Biochemist: An isoleucine sits on a strand in the middle of this site, within reach of all three binding loops of a nanobody. It belongs to our target, a bacterial HicB family antitoxin from a type II toxin-antitoxin system.

The target sequence is MKFVITLERDEDGIWIAECPSIPGCISQGATKDEAVASIHEAILGCLEVRAEQGMPLTVETRLVEVAVA

The starting nanobody is QVQLVESGGGLVQAGGSLRLSCAASGLTFRSYISGWFRQAPGKEREFVAAIIGGRRTYYADSVKGRFTISRDNSKNTQYLQMNSLKPEDTAVYYCAALRHGDYYSPGGYDYWGQGTQVTVSS

The two are predicted to dock like this:
């Protein structure tokens, strides 16, 4: 399966990764690459828990086009 | 070895405030998602709040606006400021730490404290 992740550096220089299609799935790293490696493991763990609980593995996500100035 | 030690619980009247603390040893909160969960008698352990990175916070809907999670990385300690307390906030409160994953699911957390009792009387 393929997942879109978001990456953001906070004001203290810590990289935060989230997986929007798996609510609550989050990780961090001191570098961008560390955060990406960590979210990979986080996704696997989150999917296992959701499957064990009989939940849908993911929630729906969509692309929305907006005009910006 | 990893230890999480909660303190600050007690008896308080409705509308009052308490501040919980959790000191960590054997891990560094700065490198973890850390959170607070609570469990009332006969109920499942439920998510209260979590903090990741420097200042990114998440709250259960039932406590949003009343509780504030914070962290002092220099003391390796997290806090839960609980304001406007209600009888339904009565529970054992647990400090927890998670390397990565689902911050609001208790089953995924790696380390837990022993809990501290909070009792809110009407």
């Amino acid at each position: 399966m393929k997942f879109v992740i978001t990456l953001e550096r906070d004001e203290d220089g810590i990289w935060i990764a989230e997986c929007p299609s798996i609510p609550g799935c989050i990780s961090q790293g001191a570098t961008k690459d560390e955060a990406v490696a960590s979210i990979h493991e986080a996704i696997l763990g989150c999917l296992e828990v959701r499957a064990e609980q009989g939940m849908p593995l993911t929630v729906e996500t969509r692309l929305v086009e907006v005009a910006v100035a | 070895q990893v230890q999480l030690v909660e303190s600050g619980g007690g008896l308080v009247q409705a509308g009052g405030s308490l501040r919980l603390s959790c000191a960590a040893s054997g891990l560094t909160f700065r490198s973890y998602i850390s959170g607070w969960f609570r469990q009332a008698p006969g109920k499942e352990r439920e998510f209260v709040a979590a903090i990741i990175g420097g200042r990114r916070t998440y709250y259960a809907d039932s406590v949003k606006g009343r509780f504030t999670i914070s962290r002092d990385n220099s003391k390796n300690t997290q806090y839960l400021q609980m304001n406007s307390l209600k009888p339904e906030d009565t529970a054992v409160y647990y400090c927890a730490a998670l390397r990565h994953g689902d911050y609001y699911s208790p089953g995924g957390y790696d380390y837990w404290g022993q809990g501290t009792q909070v009792t809110v009387s009407s």

Structural biologist: That residue is target I26, numbering each chain sequentially rather than by an antibody scheme. Every structure and every shift in binding here is computed, with no measurement to confirm it.

Biochemist: What does S105L do in the binder's CDR3?

Structural biologist: It is predicted to boost binding, and this mutant becomes the current lead. Serine has no lasting partner, whereas leucine reaches target M55, a plausible hydrophobic match. Binder S31 and D102 also gain contacts, while binder Y58 loses its hydrogen bond to target E18.

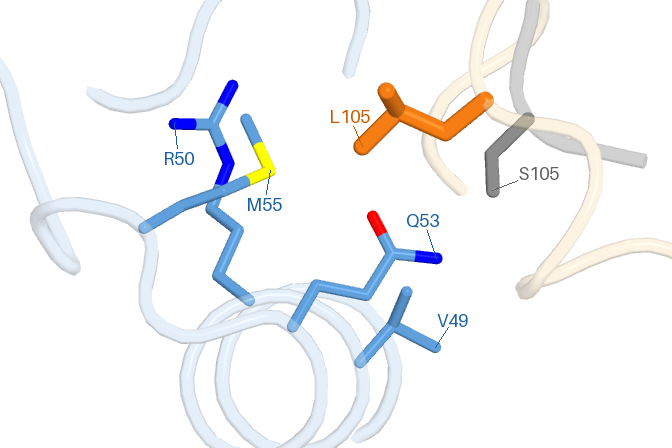
Binder edit S105L is shown with the old side chain gray, the new one orange, and target V49, R50, Q53 and M55 blue. Throughout, dashed lines are the polar contacts of just the one model drawn; the text counts only contacts that most of the models share.

Biochemist: And G101L, in the same loop?

Structural biologist: It ranks lower, so glycine stays. The glycine forms a backbone-to-backbone hydrogen bond with target I26, but leucine only grazes target G24 and I26. A side chain here probably keeps the two backbones apart.

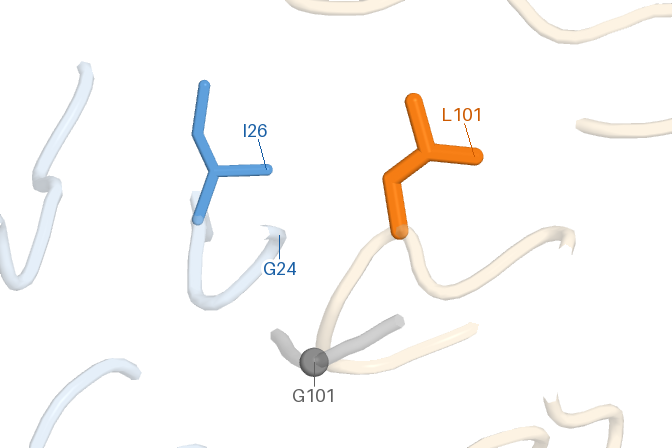
G101L is shown near target G24 and I26, with the old binder laid onto the new pose.

Biochemist: What about Y58F in CDR2?

Structural biologist: The edit is predicted to be neutral and is not kept. Either ring rests against target I26. The tyrosine has no hydrogen bond to target E18 in the current lead, which may explain why its hydroxyl is dispensable.

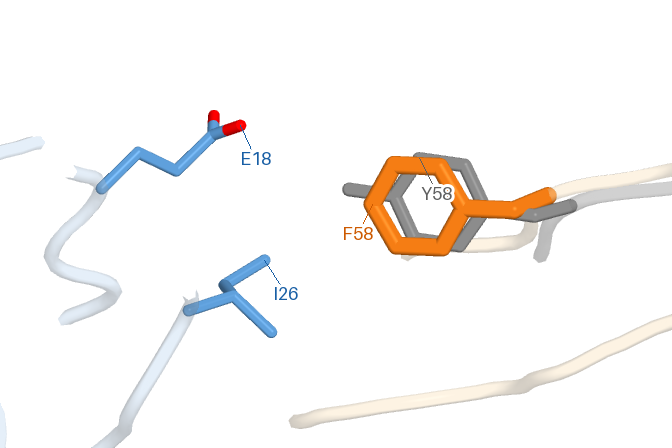
Y58F is shown beside target E18 and I26.

Biochemist: How does G53M fare, also in CDR2?

Structural biologist: It is computed to be strongly unfavorable and is dropped. The glycine backbone hydrogen-bonds to target Q28. With methionine, the nanobody cannot be placed reliably, so crowding is only a guess at the cause.

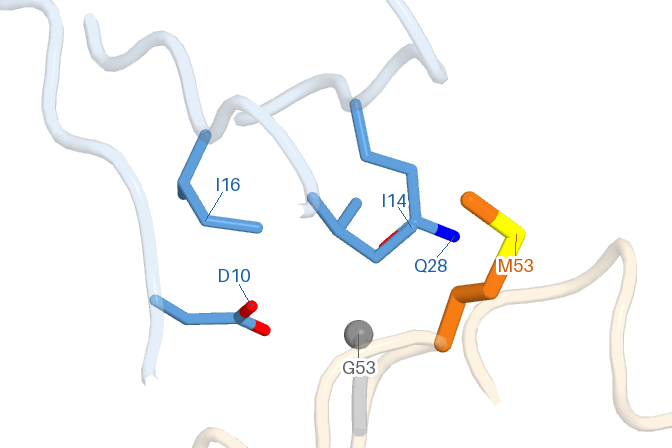
G53M is shown among target D10, I14, I16 and Q28.

Biochemist: What happens with S31W in CDR1?

Structural biologist: This mutant ranks higher and becomes the current lead. Serine offers just a backbone hydrogen bond to target Q28, while tryptophan spreads over target I14, Q28, G29 and A30. Its broad ring probably covers surface that serine leaves open. Binder Y32 gains a backbone bond to target Q28 as binder R30 loses one, and binder Y58 regains its bond to target E18.

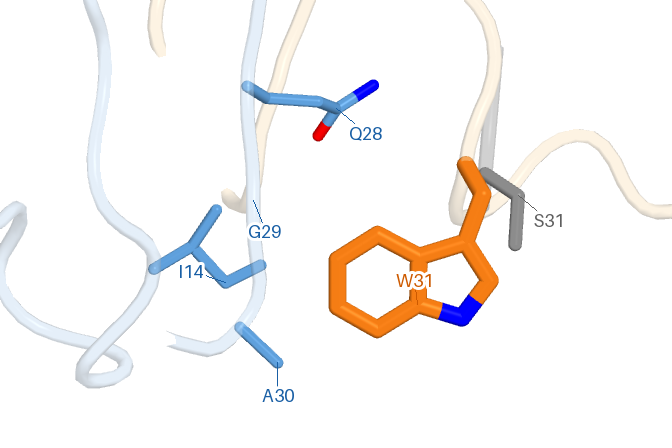
S31W is shown with target I14, Q28, G29 and A30.

Biochemist: And G101P in CDR3?

Structural biologist: It is predicted to diminish binding sharply, so the current lead stands. No dependable arrangement of the complex emerges. Proline lacks an amide hydrogen and restricts the backbone, and either could upset the pairing that glycine makes with target I26.

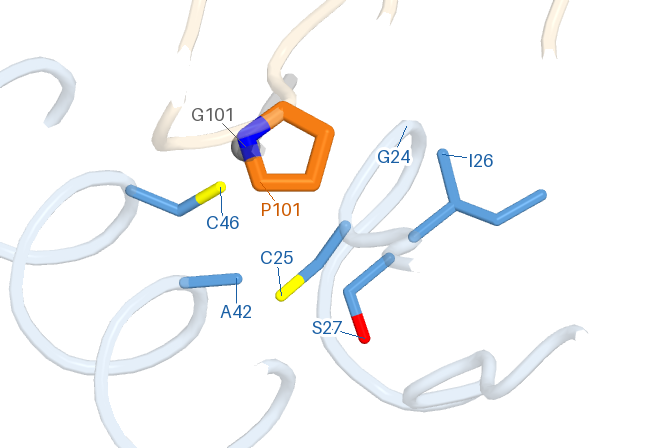
G101P is shown with target G24, C25, I26, S27, A42 and C46.

Biochemist: What about R55G in CDR2 together with L105A in CDR3?

Structural biologist: The pair is predicted to be deleterious and is set aside. Glycine gives up the arginine's salt bridges to target E11 and D12, and alanine no longer reaches target M55. Binder D102 also loses a salt bridge to target R50. Any of these losses could matter, and the two edits cannot be judged separately.

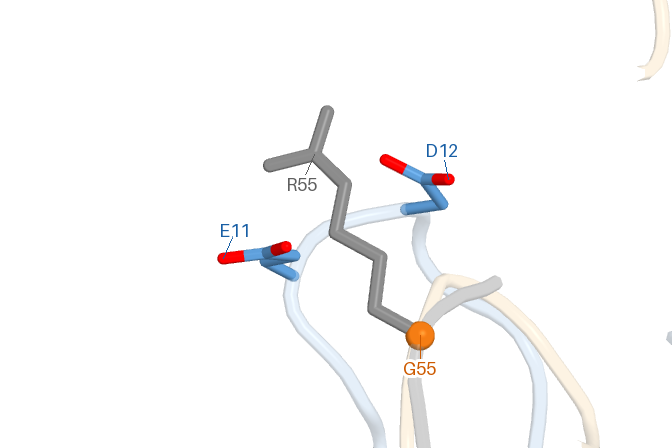
R55G is shown beside target E11 and D12.

Biochemist: How does D102E do in CDR3?

Structural biologist: It is computed to be favorable and joins the current lead. Aspartate hydrogen-bonds to the backbone of target C25, touches C46 and forms a salt bridge with R50. Glutamate gives up that hydrogen bond but keeps the bridge, nestling against target I22, G24, C25, C46 and R50. The extra methylene seems to fill the space better while preserving the charge.

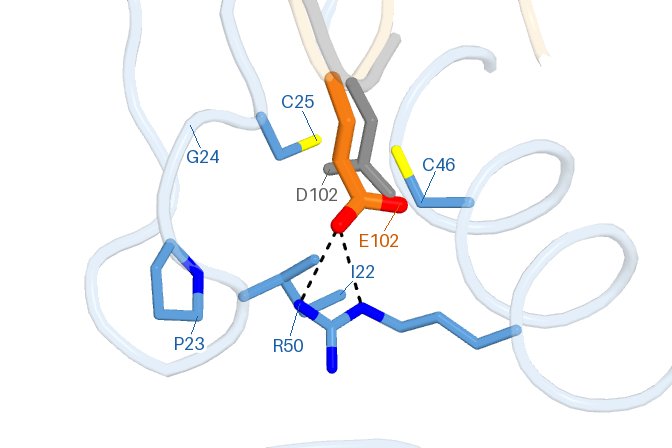
D102E is shown among target I22, P23, G24, C25, C46 and R50.

Biochemist: And G54K in CDR2?

Structural biologist: It ranks lower and is not kept. Lysine retains the glycine's backbone hydrogen bond to target D10 and adds salt bridges to target E11 and D12, so the local contacts do not explain the result. Farther away, binder L105 loses target M55, and binder H100 trades a hydrogen bond with target A42 for one with S38.

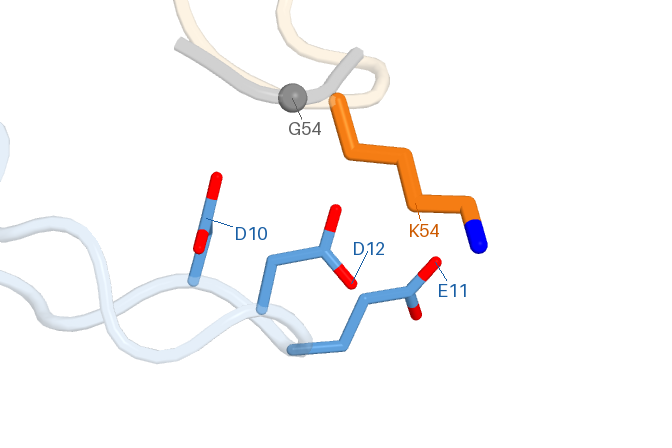
G54K is shown next to target D10, E11 and D12.

Biochemist: What of R30S in CDR1 with Y103M in CDR3?

Structural biologist: Together they rank about level with the current lead, which stays. Serine loses the arginine's contact with target I14 and merely brushes Q28. Methionine, like tyrosine, lies against target G24 and I26 and keeps the backbone hydrogen bond to G24. It may be an adequate substitute, though the two edits could offset each other.

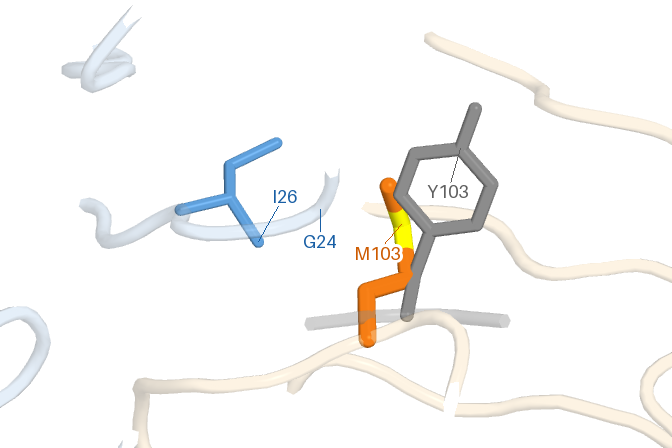
Y103M is shown with target G24 and I26.

Biochemist: And R56Y in CDR2 with G101F in CDR3?

Structural biologist: That mutant is predicted to be severely deleterious and is discarded. In the current lead, binder R56 forms salt bridges with target E8 and E18, and binder G101 pairs with target I26. The mutant has no trustworthy docked structure. Lost charge, added bulk or both could be responsible.

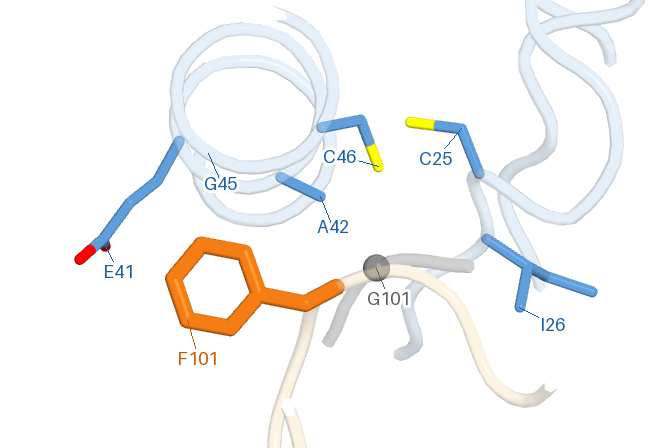
G101F is shown with target C25, I26, E41, A42, G45 and C46.

Biochemist: How about Y32E in CDR1 with G107Q in CDR3?

Structural biologist: The combination is predicted to be beneficial, and both edits enter the current lead. Binder Y32 by now only skims target Q28, whereas glutamate makes a backbone hydrogen bond to it. Glutamine settles against target Q53 on the helix, which glycine hardly reaches. Either contact may help, so neither edit gets sole credit.

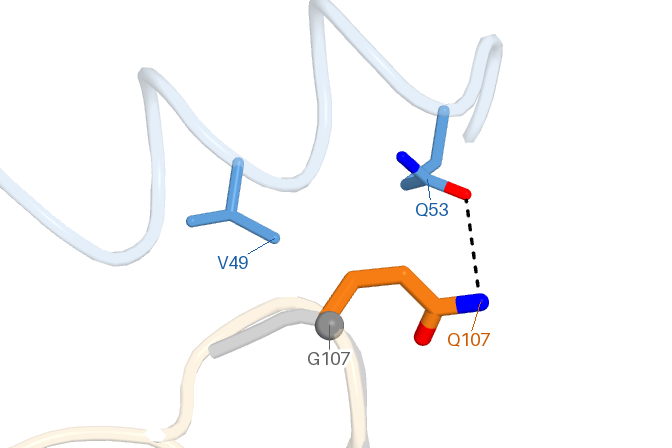
G107Q is shown beside target V49 and Q53.

Biochemist: What does G53E do in CDR2?

Structural biologist: It ranks far lower, and glycine stays. The backbone bond to target Q28 disappears, and the new carboxylate sits near target D12, where repulsion is likely. Binder W31 and I52 also lose contacts. Given the methionine result, size may matter as well as charge.

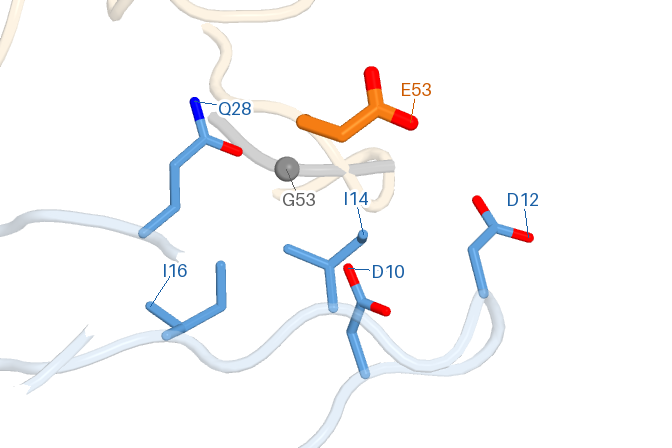
G53E is shown among target D10, D12, I14, I16 and Q28.

Biochemist: And Y103G in CDR3?

Structural biologist: It is predicted to diminish binding greatly and is rejected. The backbone bond to target G24 survives, but the side-chain packing against target G24 and I26 is gone. Binder W31 and R55 lose contacts too. Since methionine appears tolerated, the position probably needs hydrophobic bulk rather than tyrosine specifically.

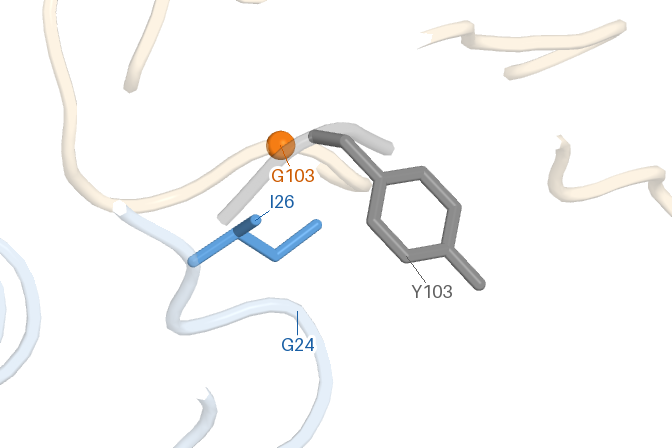
Y103G is shown with target G24 and I26.

Biochemist: What about G53L in CDR2?

Structural biologist: Leucine is computed to be highly unfavorable and is not kept. It touches target I14, but the glycine's backbone bond to target Q28 is lost, as is the one from binder E32. With methionine, glutamate and leucine all faring badly, this spot seems to need glycine's small size or backbone freedom.

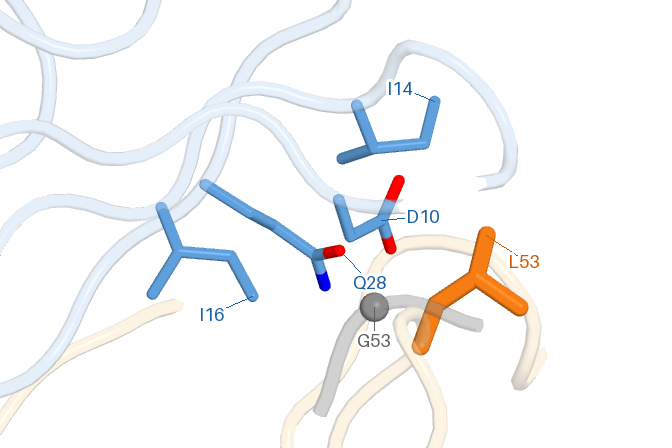
G53L is shown among target D10, I14, I16 and Q28.

Biochemist: How does G101Q fare in CDR3?

Structural biologist: It ranks much lower, leaving the current lead unchanged. Where glycine pairs with target I26, glutamine yields no reliable placement. A polar side chain thus does no better than the nonpolar ones, suggesting that space or backbone shape is the constraint.

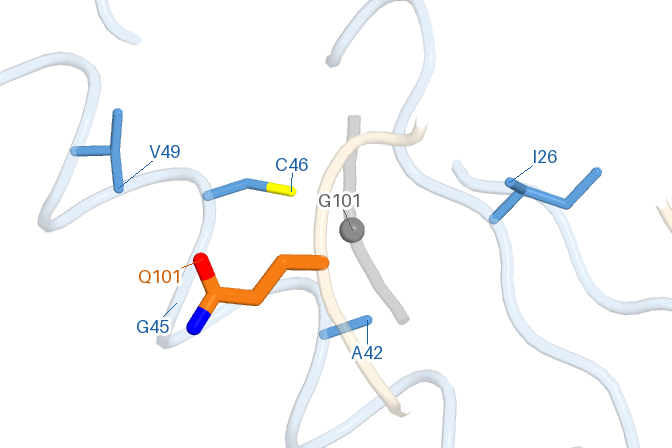
G101Q is shown with target I26, A42, G45, C46 and V49.

Biochemist: And Y58I in CDR2?

Structural biologist: It is predicted to be strongly deleterious, so tyrosine remains. Isoleucine keeps neither the hydrogen bond to target E18 nor the contact with target I26, and contacts shift in all three binder loops. Phenylalanine is neutral in an earlier design, so the reach and flat shape of the ring probably matter more than the hydroxyl.

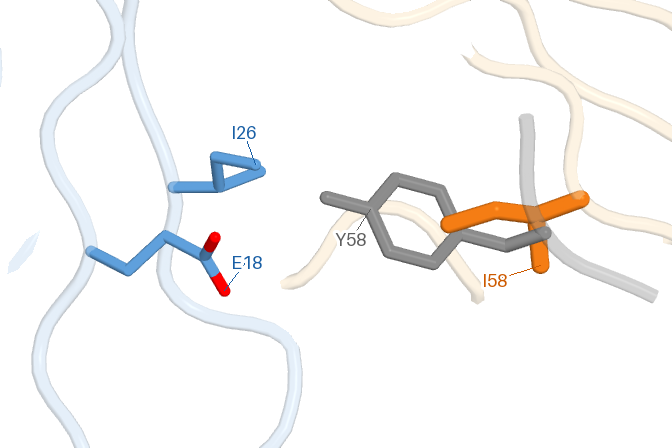
Y58I is shown beside target E18 and I26.

Biochemist: What happens with E102V in CDR3?

Structural biologist: It is computed to be very unfavorable, and glutamate stays. Valine touches only target C46, losing the salt bridge to R50 and the contacts with I22, G24 and C25. Binder W31 and I52 also lose contacts. A short, uncharged side chain apparently cannot do the work of either acid.

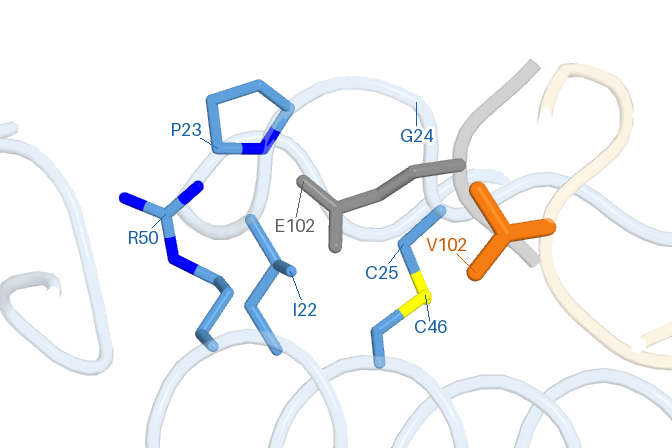
E102V is shown among target I22, P23, G24, C25, C46 and R50.

Biochemist: Which design is best overall?

Structural biologist: The one carrying S31W, Y32E, D102E, S105L and G107Q. It ranks far higher than the starting nanobody, and its interface is predicted with confidence.

Its sequence is QVQLVESGGGLVQAGGSLRLSCAASGLTFRWEISGWFRQAPGKEREFVAAIIGGRRTYYADSVKGRFTISRDNSKNTQYLQMNSLKPEDTAVYYCAALRHGEYYLPQGYDYWGQGTQVTVSS

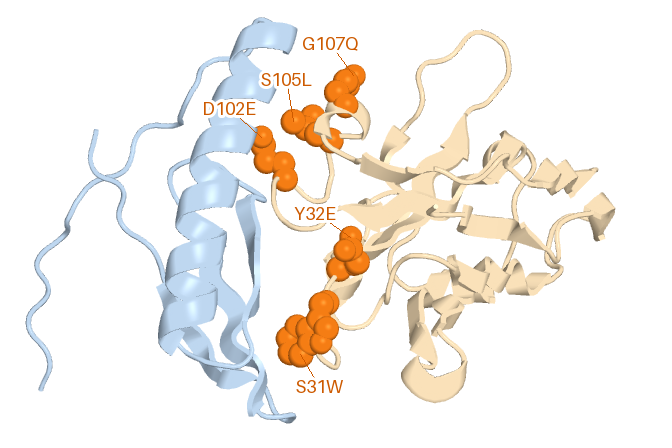
The whole final complex is shown with the target pale blue, the binder pale orange, and side chains that differ from the start as orange spheres.

Biochemist: So what does this target want from a binder?

Structural biologist: The predictions favor close backbone contact along the target stretch from G24 to Q28. Binder G101 and Y103 pair with the backbones of target I26 and G24, while binder W31, E32 and G53 use their backbones to bond to target Q28. Hydrophobic side chains surround those bonds: a broad ring at binder position 31, an aromatic at 58 and something bulky at 103. Binder I33, I52, H100 and Y104 also make contacts, though no edit tests them.

For charge, the models favor glutamate at binder position 102, facing target R50. They also retain binder R55 opposite target E11 and D12, and binder R56 opposite target E8 and E18, although neither arginine is edited alone. At the edge, leucine at binder position 105 suits target M55, and glutamine at 107 may help against target Q53.

The predictions argue against replacing binder G53 or G101, stripping the side chain from 103, or putting isoleucine at 58 or valine at 102. They also disfavor lysine at binder position 54, despite the acidic target loop beside it.